# Changing a Nanobody's Interface with an ArsR-Family Regulator

The target was a bacterial DNA-binding transcriptional regulator of the ArsR family. The site comprised helical and loop residues, mixing nonpolar side chains with charged and polar ones.

Target sequence: MDDALRAVADPTRRAIMELVRDGERSAGELARNFPGISRPAVSQHLRVLADAGLVDVRRDGNRRLYALRPEGLDDAAGFIERMWSAQLRRLKEAVENE

Starting nanobody: QVQLVESGGGLVQAGGSLRLSCAASGYTSNLLIMGWFRQAPGKEREGVAAMLLRSGIALYADSVKGRFTISRDKGKNTVYLQMDSLKPEDTATYYCAAIERSRDSLEYSHWGQGTQVTVSS

Computed backbone of the complex, before any changes:
């Protein structure tokens, strides 16, 4: 959970996650479409995302393809849902006791 | 079909500001990224700024960070490039470009005709 939250705090990594959500992408493909980001910098971001469990990597010949791993946010999403569900229950009870 | 139309270019003194606009029309619901490129005579076209339209995340070339800002209208398919503290080196034709969402490729497939920006000393 902590690694995933730290990984998504970076706006470049969030942009990468959006792009690999829609399909598999190589590091070169990602770097070509973003100004100001080198290929090594993209590869480093992908390593952080993979280490946090947020992307999967698959070999396609001599290239690596990255895709979003939605399960990587399950713990953080569960925590957020529990916090909001408790707050929504309190609000519902307050409205019903009026 | 998507059509991109730039406006807002012109002649400005160094240190001045310009705001470029790019209006997207046609079948725009599948656009993923809109961005700005520029090309000076005798140079290769280079990326300046890009924005993911869903989240609003923006990325910039190092040469323009802190001086240029990409933004968009809410609910419209128009992006802007606010260019402040302009330098003669910013003189170029500026192009708007867009990427459509695709499983198979991530490339700028839609381009405007460009608008000239000239920065004089």
């Amino acid at each position: 959970m902590d690694d995933a939250l730290r990984a998504v705090a970076d706006p470049t990594r969030r942009a990468i996650m959006e792009l690999v959500r829609d399909g598999e992408r190589s590091a070169g493909e990602l770097a070509r479409n973003f100004p100001g980001i080198s290929r090594p910098a993209v590869s480093q971001h992908l390593r952080v995302l993979a280490d946090a469990g947020l992307v999967d990597v698959r070999r396609d010949g001599n290239r690596r393809l990255y895709a979003l791993r939605p399960e990587g946010l399950d713990d953080a999403a569960g925590f957020i849902e529990r916090m909001w569900s408790a707050q929504l229950r309190r609000l519902k009870e307050a409205v019903e006791n009026e | 079909q998507v059509q991109l139309v730039e406006s807002g270019g012109g002649l400005v003194q160094a240190g001045g500001s310009l705001r470029l606009s790019c209006a997207a029309s046609g079948y725009t619901s599948n656009l993923l990224i809109m961005g700005w490129f520029r090309q000076a005579p005798g140079k290769e076209r280079e990326g300046v700024a890009a924005m993911l339209l869903r989240s609003g995340i923006a990325l910039y070339a190092d040469s323009v960070k802190g001086r240029f800002t990409i933004s968009r209208d809410k609910g419209k398919n128009t992006v802007y490039l606010q260019m402040d503290s302009l330098k003669p080196e910013d003189t170029a034709t500026y192009y708007c470009a867009a990427i459509e969402r695709s499983r198979d490729s991530l490339e700028y497939s839609h381009w405007g005709q460009g608008t000239q920006v000239t920065v004089s000393s």

All structures and effects on binding described here came from computational prediction, not laboratory measurement. Numbering runs sequentially along each chain rather than by an antibody scheme. Every change was in the nanobody, and each mutant was made from, and compared with, the best design so far, called the working design.

## 1. Ile33Gly, Leu59Val, Leu106Tyr

This mutant was predicted to be a far weaker binder than the starting design. Ile33 (CDR1) and Leu59 (CDR2) had rested on target Phe34, while Ile33 and Leu106 (CDR3) met target Leu19. Shrinking two side chains and enlarging the third may have disrupted this nonpolar fit, but no reliable pose emerged to show how.

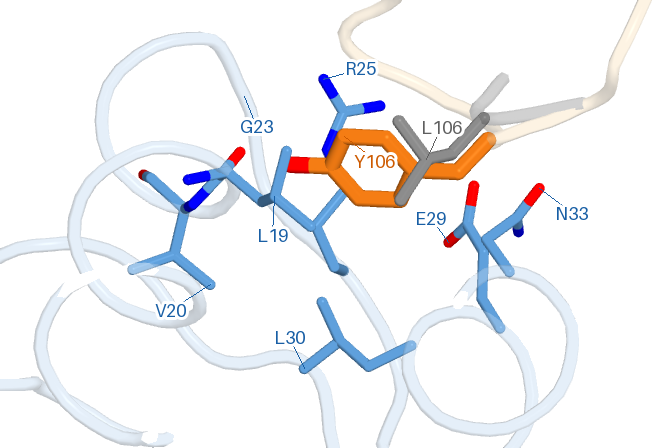
Leu106Tyr overlaid on the earlier pose near target Leu19, Arg25 and Asn33, with the old side chain gray, the new one orange and target residues blue. Here and below, any dashes link polar atoms that lie close in one sampled model; some don't hold up in repeat predictions, and the text doesn't count them.

## 2. Ile33Thr, Leu52Phe, Ile57Trp

For this mutant, computed binding was much lower. In CDR2, Leu52 had lain against target Ala15, Glu18 and Phe34, and Ile57 against target Pro11, Arg14 and Ala15. Added bulk there, or polar threonine at 33, might have interfered, although the uncertain pose left the cause open.

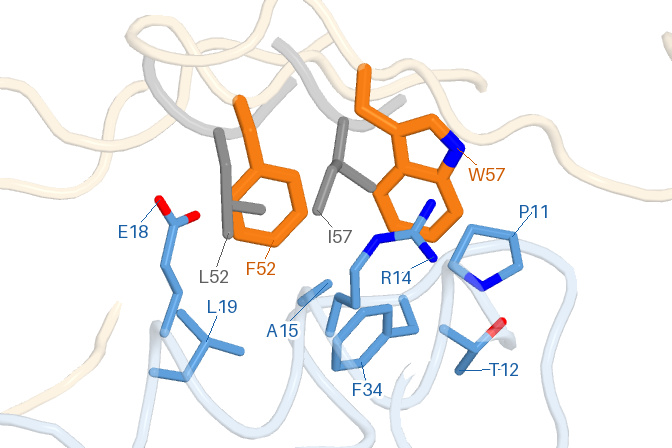
Ile57Trp and Leu52Phe near target Arg14, Ala15 and Glu18.

## 3. Ala50Leu, Leu52Phe, Tyr108Asp

When these changes were introduced, predicted binding was greatly weakened. Ala50 (CDR2) had touched target Pro35, and Tyr108 (CDR3) had leaned on target Asn33 and hydrogen-bonded to its backbone. Leucine needs more room than alanine, and aspartate lacks tyrosine's broad ring. Either could have mattered, but the nanobody could not be placed reliably.

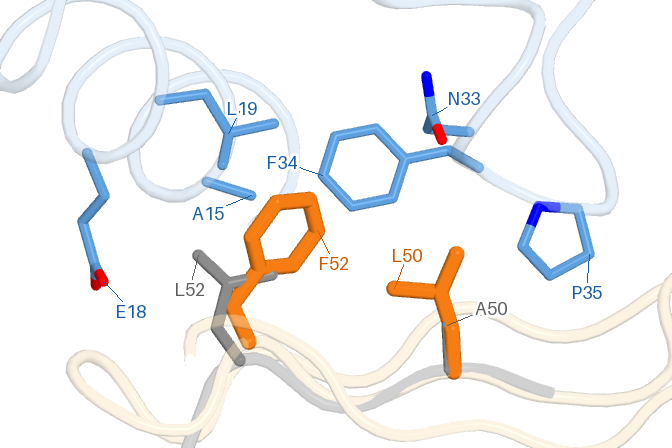
Leu52Phe and Ala50Leu overlaid on the earlier pose near target Ala15, Phe34 and Pro35.

## 4. Leu52Phe, Ile57Pro, Arg101Lys, Tyr108His

This form was expected to grip the target far less tightly. Arg101 (CDR3) had formed a salt bridge with target Asp22. Lysine keeps that charge but offers different geometry, while proline at 57 constrains the CDR2 backbone. Without a dependable pose, the four changes could not be told apart.

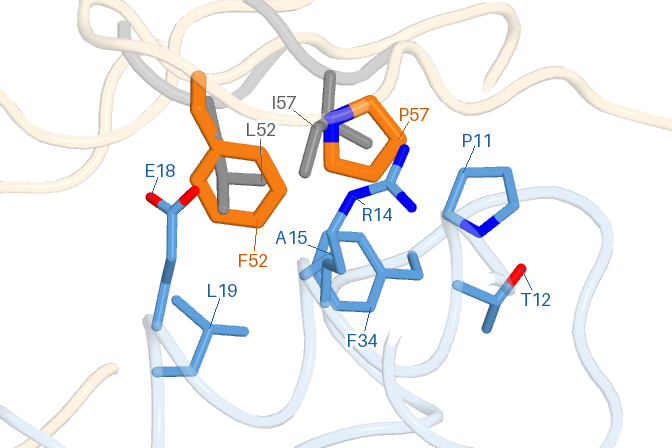
Leu52Phe and Ile57Pro overlaid on the earlier pose near target Pro11, Ala15 and Glu18.

## 5. Leu52Thr, Arg101Tyr, Asp104Gln

Relative to the working design, this mutant was predicted to bind much worse, and it had no convincing pose. Threonine offered less nonpolar surface at 52, and tyrosine could not form the salt bridge to target Asp22. Asp104 (CDR3), which had only grazed target Arg25 and Glu29, seemed a less likely cause.

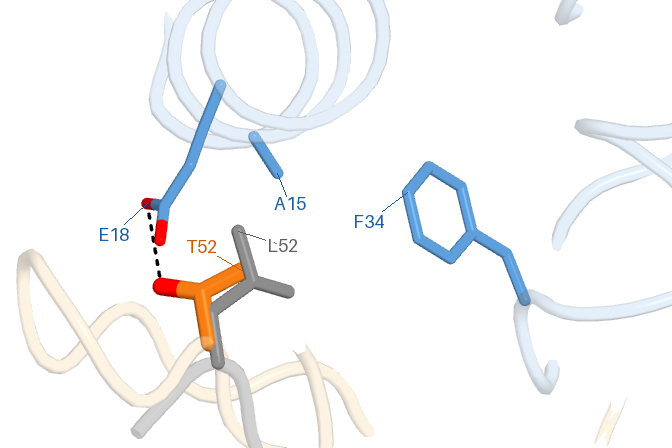
Leu52Thr near target Ala15, Glu18 and Phe34.

## 6. Arg54Asp, Leu106Gln

This mutant was a far weaker binder in the model, which found no settled pose. Arg54 (CDR2) had paired with target Asp22, despite lying near target Arg21, so aspartate risked replacing that attraction with repulsion. Glutamine at 106 put a polar group where leucine had met target Leu19. The starting design remained the working design.

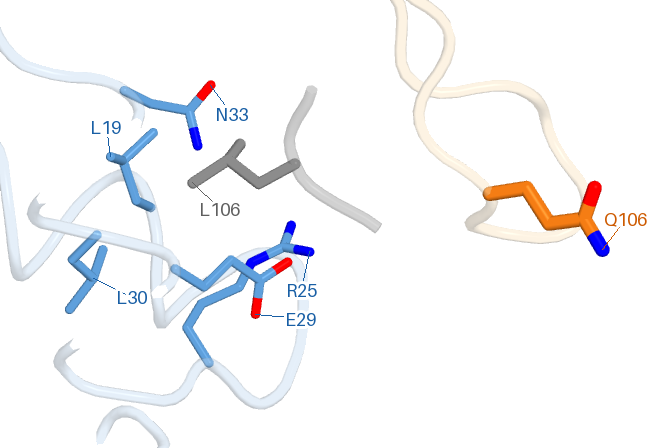
Leu106Gln overlaid on the earlier pose near target Leu19, Glu29 and Asn33.

## 7. Leu59Phe, Ile99Gln, Tyr108Trp

For this mutant, predicted binding was much higher. Whereas Leu59 had reached only target Phe34, Phe59 also covered target Thr12 and Ala15. In CDR3, Gln99 hydrogen-bonded to target Asn33, replacing isoleucine's packing. Trp108 only brushed target Arg32 and Asn33, and Leu106 lost its backbone hydrogen bond to the latter. The wider reach of Phe59 was a plausible explanation, though it was not tested alone. All three changes were carried forward.

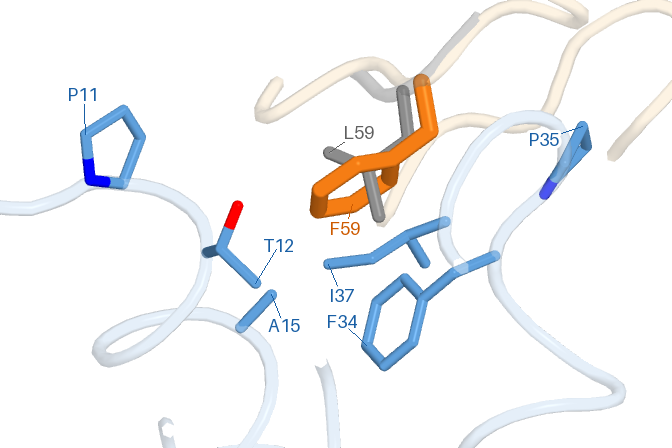
Leu59Phe near target Thr12, Ala15 and Phe34.

## 8. Ala50Tyr, Ser102Thr, Ser105Asp

When these changes entered the working design, computed binding was sharply weakened. Tyr50 spread across target Asn33, Phe34 and Pro35, but Leu106 stopped packing against target Asn33. In CDR3, Thr102 kept the backbone hydrogen bond to target Arg25, while Asp105 brought negative charge close to target Glu29. Crowding at 50 or repulsion at 105 may have outweighed the added contact.

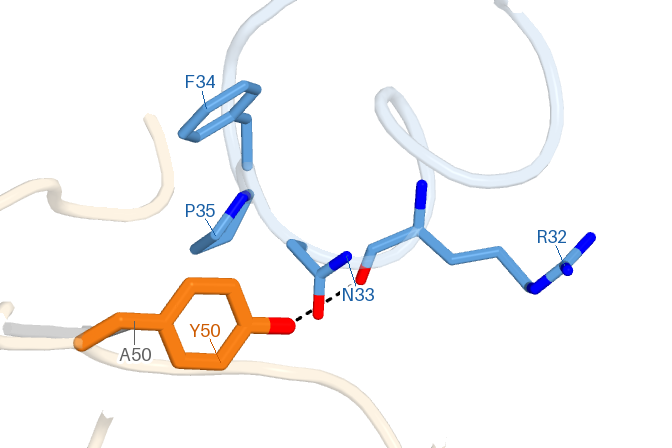
Ala50Tyr near target Asn33, Phe34 and Pro35.

## 9. Ser29Asp, Leu32Gln, Asp104Tyr, Ser109Thr

This form was predicted to grip the target more tightly. Binder positions 29 (CDR1) and 109 (CDR3) made no lasting contact before or after. Gln32 (CDR1) gave up leucine's packing on target Leu19, and Tyr104 merely skimmed target Arg25. Elsewhere, Leu106 gained target Leu30 while Ile57 lost target Arg14. These contacts did not clearly explain the gain. The mutant became the working design.

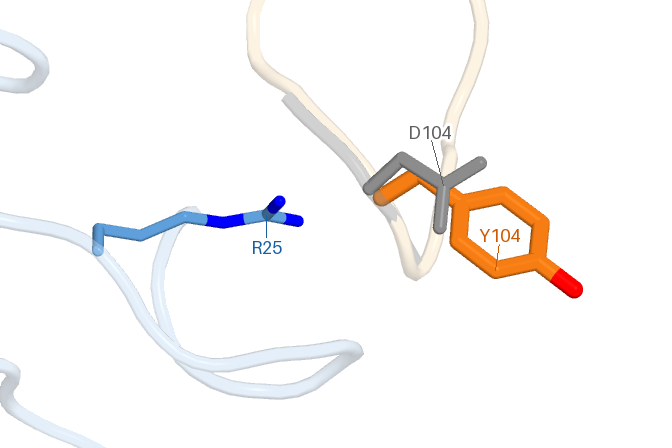
Asp104Tyr near target Arg25.

## 10. Gln99Met, Ser102Glu, Arg103Glu, Tyr104Phe

Relative to the working design, this CDR3 mutant was expected to bind far worse. Met99 packed against target Asn33 instead of hydrogen-bonding to it, both glutamates made backbone hydrogen bonds with target Arg25, and Phe104 stayed peripheral. Ile33 lost target Leu19, and Leu106 lost target Leu30, although Leu106 and Trp108 gained hydrogen bonds to target Asn33. Those bonds apparently could not offset the poorer packing or the added negative charge.

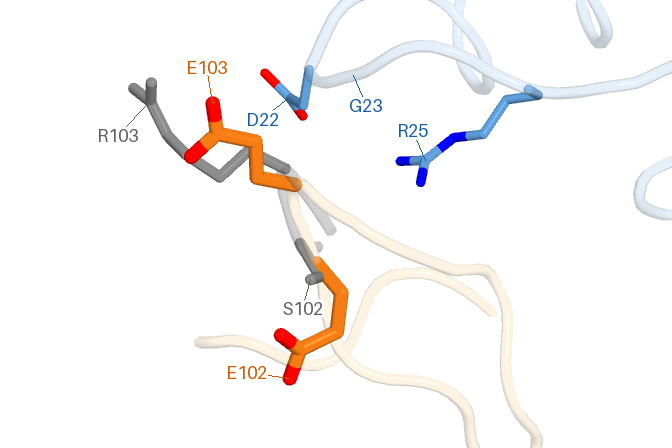
Arg103Glu and Ser102Glu near target Asp22, Gly23 and Arg25.

## 11. Leu52Arg, Phe59Thr, Tyr104His

This mutant was predicted to be a much weaker binder. Phe59 had spanned target Thr12, Ala15, Phe34 and Ile37, a surface threonine was probably too small to cover. Arginine at 52 placed charge beside target Ala15, and nearby target Glu18 did not rescue it. With no trustworthy pose, these explanations stayed tentative.

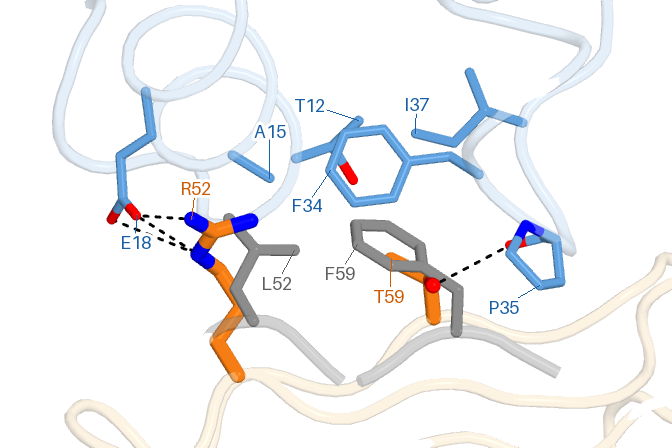
Phe59Thr and Leu52Arg near target Ala15, Glu18 and Phe34.

## 12. Leu52Ala, Ser102Arg

For this pair, modelled binding was far lower, with no reliable pose. Alanine removed most of the side chain that had lain against target Ala15 and Glu18. Arginine at 102 added positive charge where serine had made a backbone hydrogen bond with target Arg25. Lost packing and repulsion were both plausible.

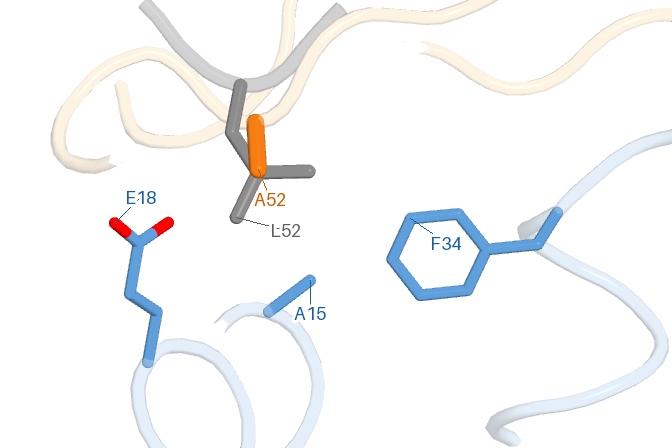
Leu52Ala near target Ala15, Glu18 and Phe34.

## 13. Leu52Phe, Ser105Glu

When this pair was introduced, predicted binding was left essentially unchanged. Phe52 added target Leu19 and Phe34 to leucine's contacts, but Ile33, Ile57 and Leu106 each lost some packing, suggesting an even trade. Glu105, like serine, remained at the fringe of target Arg25 and Glu29. Phenylalanine could therefore fit at 52 in this background, but neither change was kept.

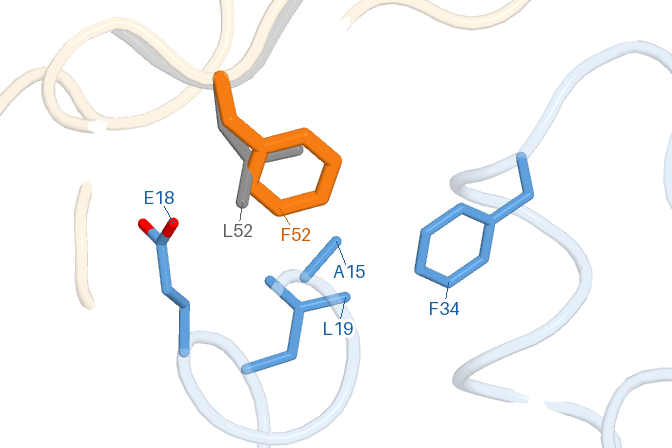
Leu52Phe near target Ala15, Glu18, Leu19 and Phe34.

## 14. Ile33Ala, Ala58Thr

This form gripped the target more tightly in the prediction. Ala33 gave up isoleucine's contact with target Leu19 and only grazed target Phe34, while position 58 (CDR2) still made no lasting contact. Ala50 and Leu52 now met target Phe34, and Ile57 regained target Arg14. Ala50 lost target Pro35, Phe59 lost target Thr12, and Gln99 lost its hydrogen bond. The smaller residue at 33 may have let CDR2 settle differently, but Thr58 could also have contributed. Both changes were carried forward.

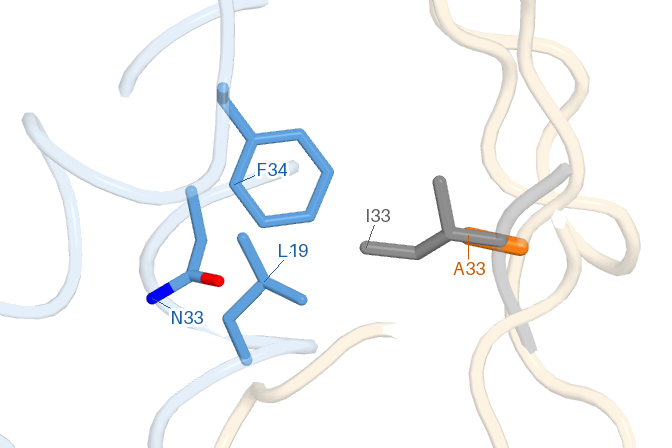
Ile33Ala near target Leu19, Asn33 and Phe34.

## 15. Gln32Tyr, Gln99Leu, Arg101Gly, Ser105Phe

Relative to the working design, this mutant was predicted to bind worse. Tyr32 packed against target Leu19 and hydrogen-bonded to target Asp22, Leu99 met target Phe34, and Phe105 made a backbone hydrogen bond with target Arg25. However, Gly101 abolished the salt bridge to target Asp22, and Leu106 and Trp108 lost packing while gaining hydrogen bonds. The losses apparently outweighed the gains.

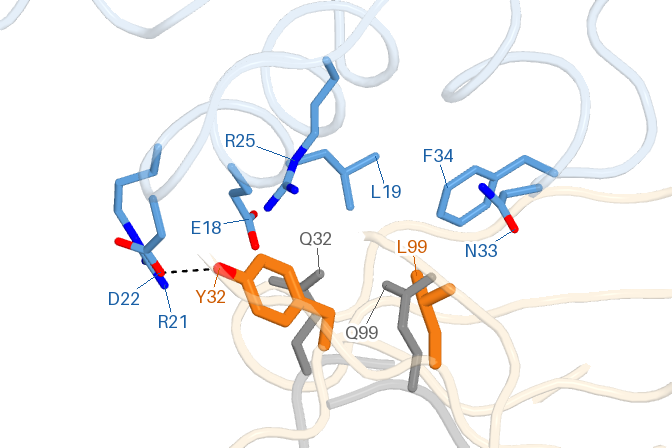
Gln32Tyr and Gln99Leu near target Leu19, Asp22 and Phe34.

## 16. Leu52Phe, Arg54Tyr, Phe59Ile, Glu107Gly

This mutant was computed to be a far weaker binder. Tyr54 removed a like charge near target Arg21 but made no lasting contact, and position 107 (CDR3) stayed marginal. Ile59 reached target Thr12 and Ala15 but no longer target Phe34 or Pro35. Ala50, Phe52 and Trp108 also lost target Phe34, making the retreat from that ring a likely cause.

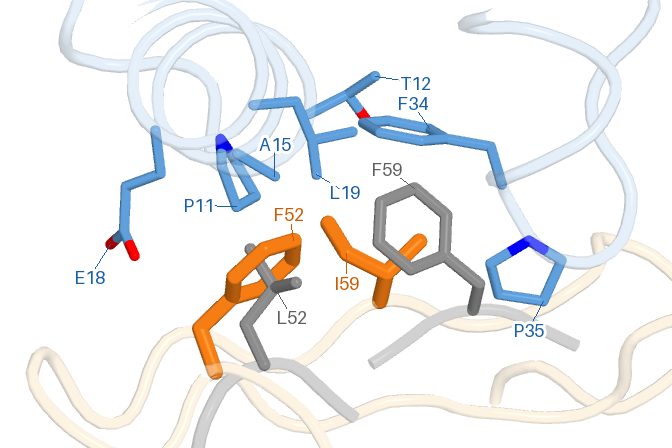
Leu52Phe and Phe59Ile near target Ala15, Leu19 and Phe34.

## The resulting design

The best design was mutant 14, which also carried the changes from mutants 7 and 9. It was predicted to bind far better than the starting nanobody, with a confidently modelled interface.

Final sequence: QVQLVESGGGLVQAGGSLRLSCAASGYTDNLQAMGWFRQAPGKEREGVAAMLLRSGITFYADSVKGRFTISRDKGKNTVYLQMDSLKPEDTATYYCAAQERSRYSLEWTHWGQGTQVTVSS

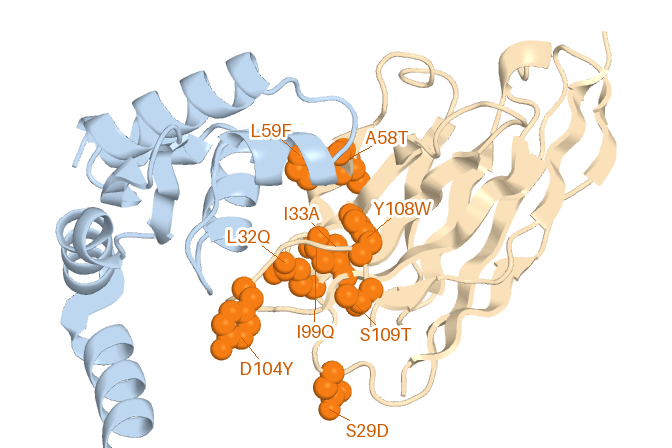
The final complex, with the target pale blue, the nanobody pale orange and side chains differing from the start as orange spheres.

## What the target favored

The predictions favored nonpolar coverage of target Ala15, Leu19 and Phe34. In the binder, this came from small Ala50, leucine at 52 (phenylalanine was tolerated once), Ile57, aromatic Phe59 and Trp108. Leu106 lay against target Leu19 and Leu30, and a small residue at binder position 33 was compatible with this arrangement.

Polar contacts completed the interface. Arg101 paired with target Asp22, Ser55 hydrogen-bonded to target Glu18, and backbone hydrogen bonds linked Ser102, Leu106 and Trp108 to target Arg25, Glu29 and Asn33, respectively.

The predictions argued against bulk at binder position 50, small or charged residues at 52, nonaromatic replacements for Phe59, and replacing Arg101 or Leu106. Because changes always came in groups, these are inferences. Extra hydrogen bonds did not rescue mutants that lost nonpolar packing, so the predictions favored preserving that packing first.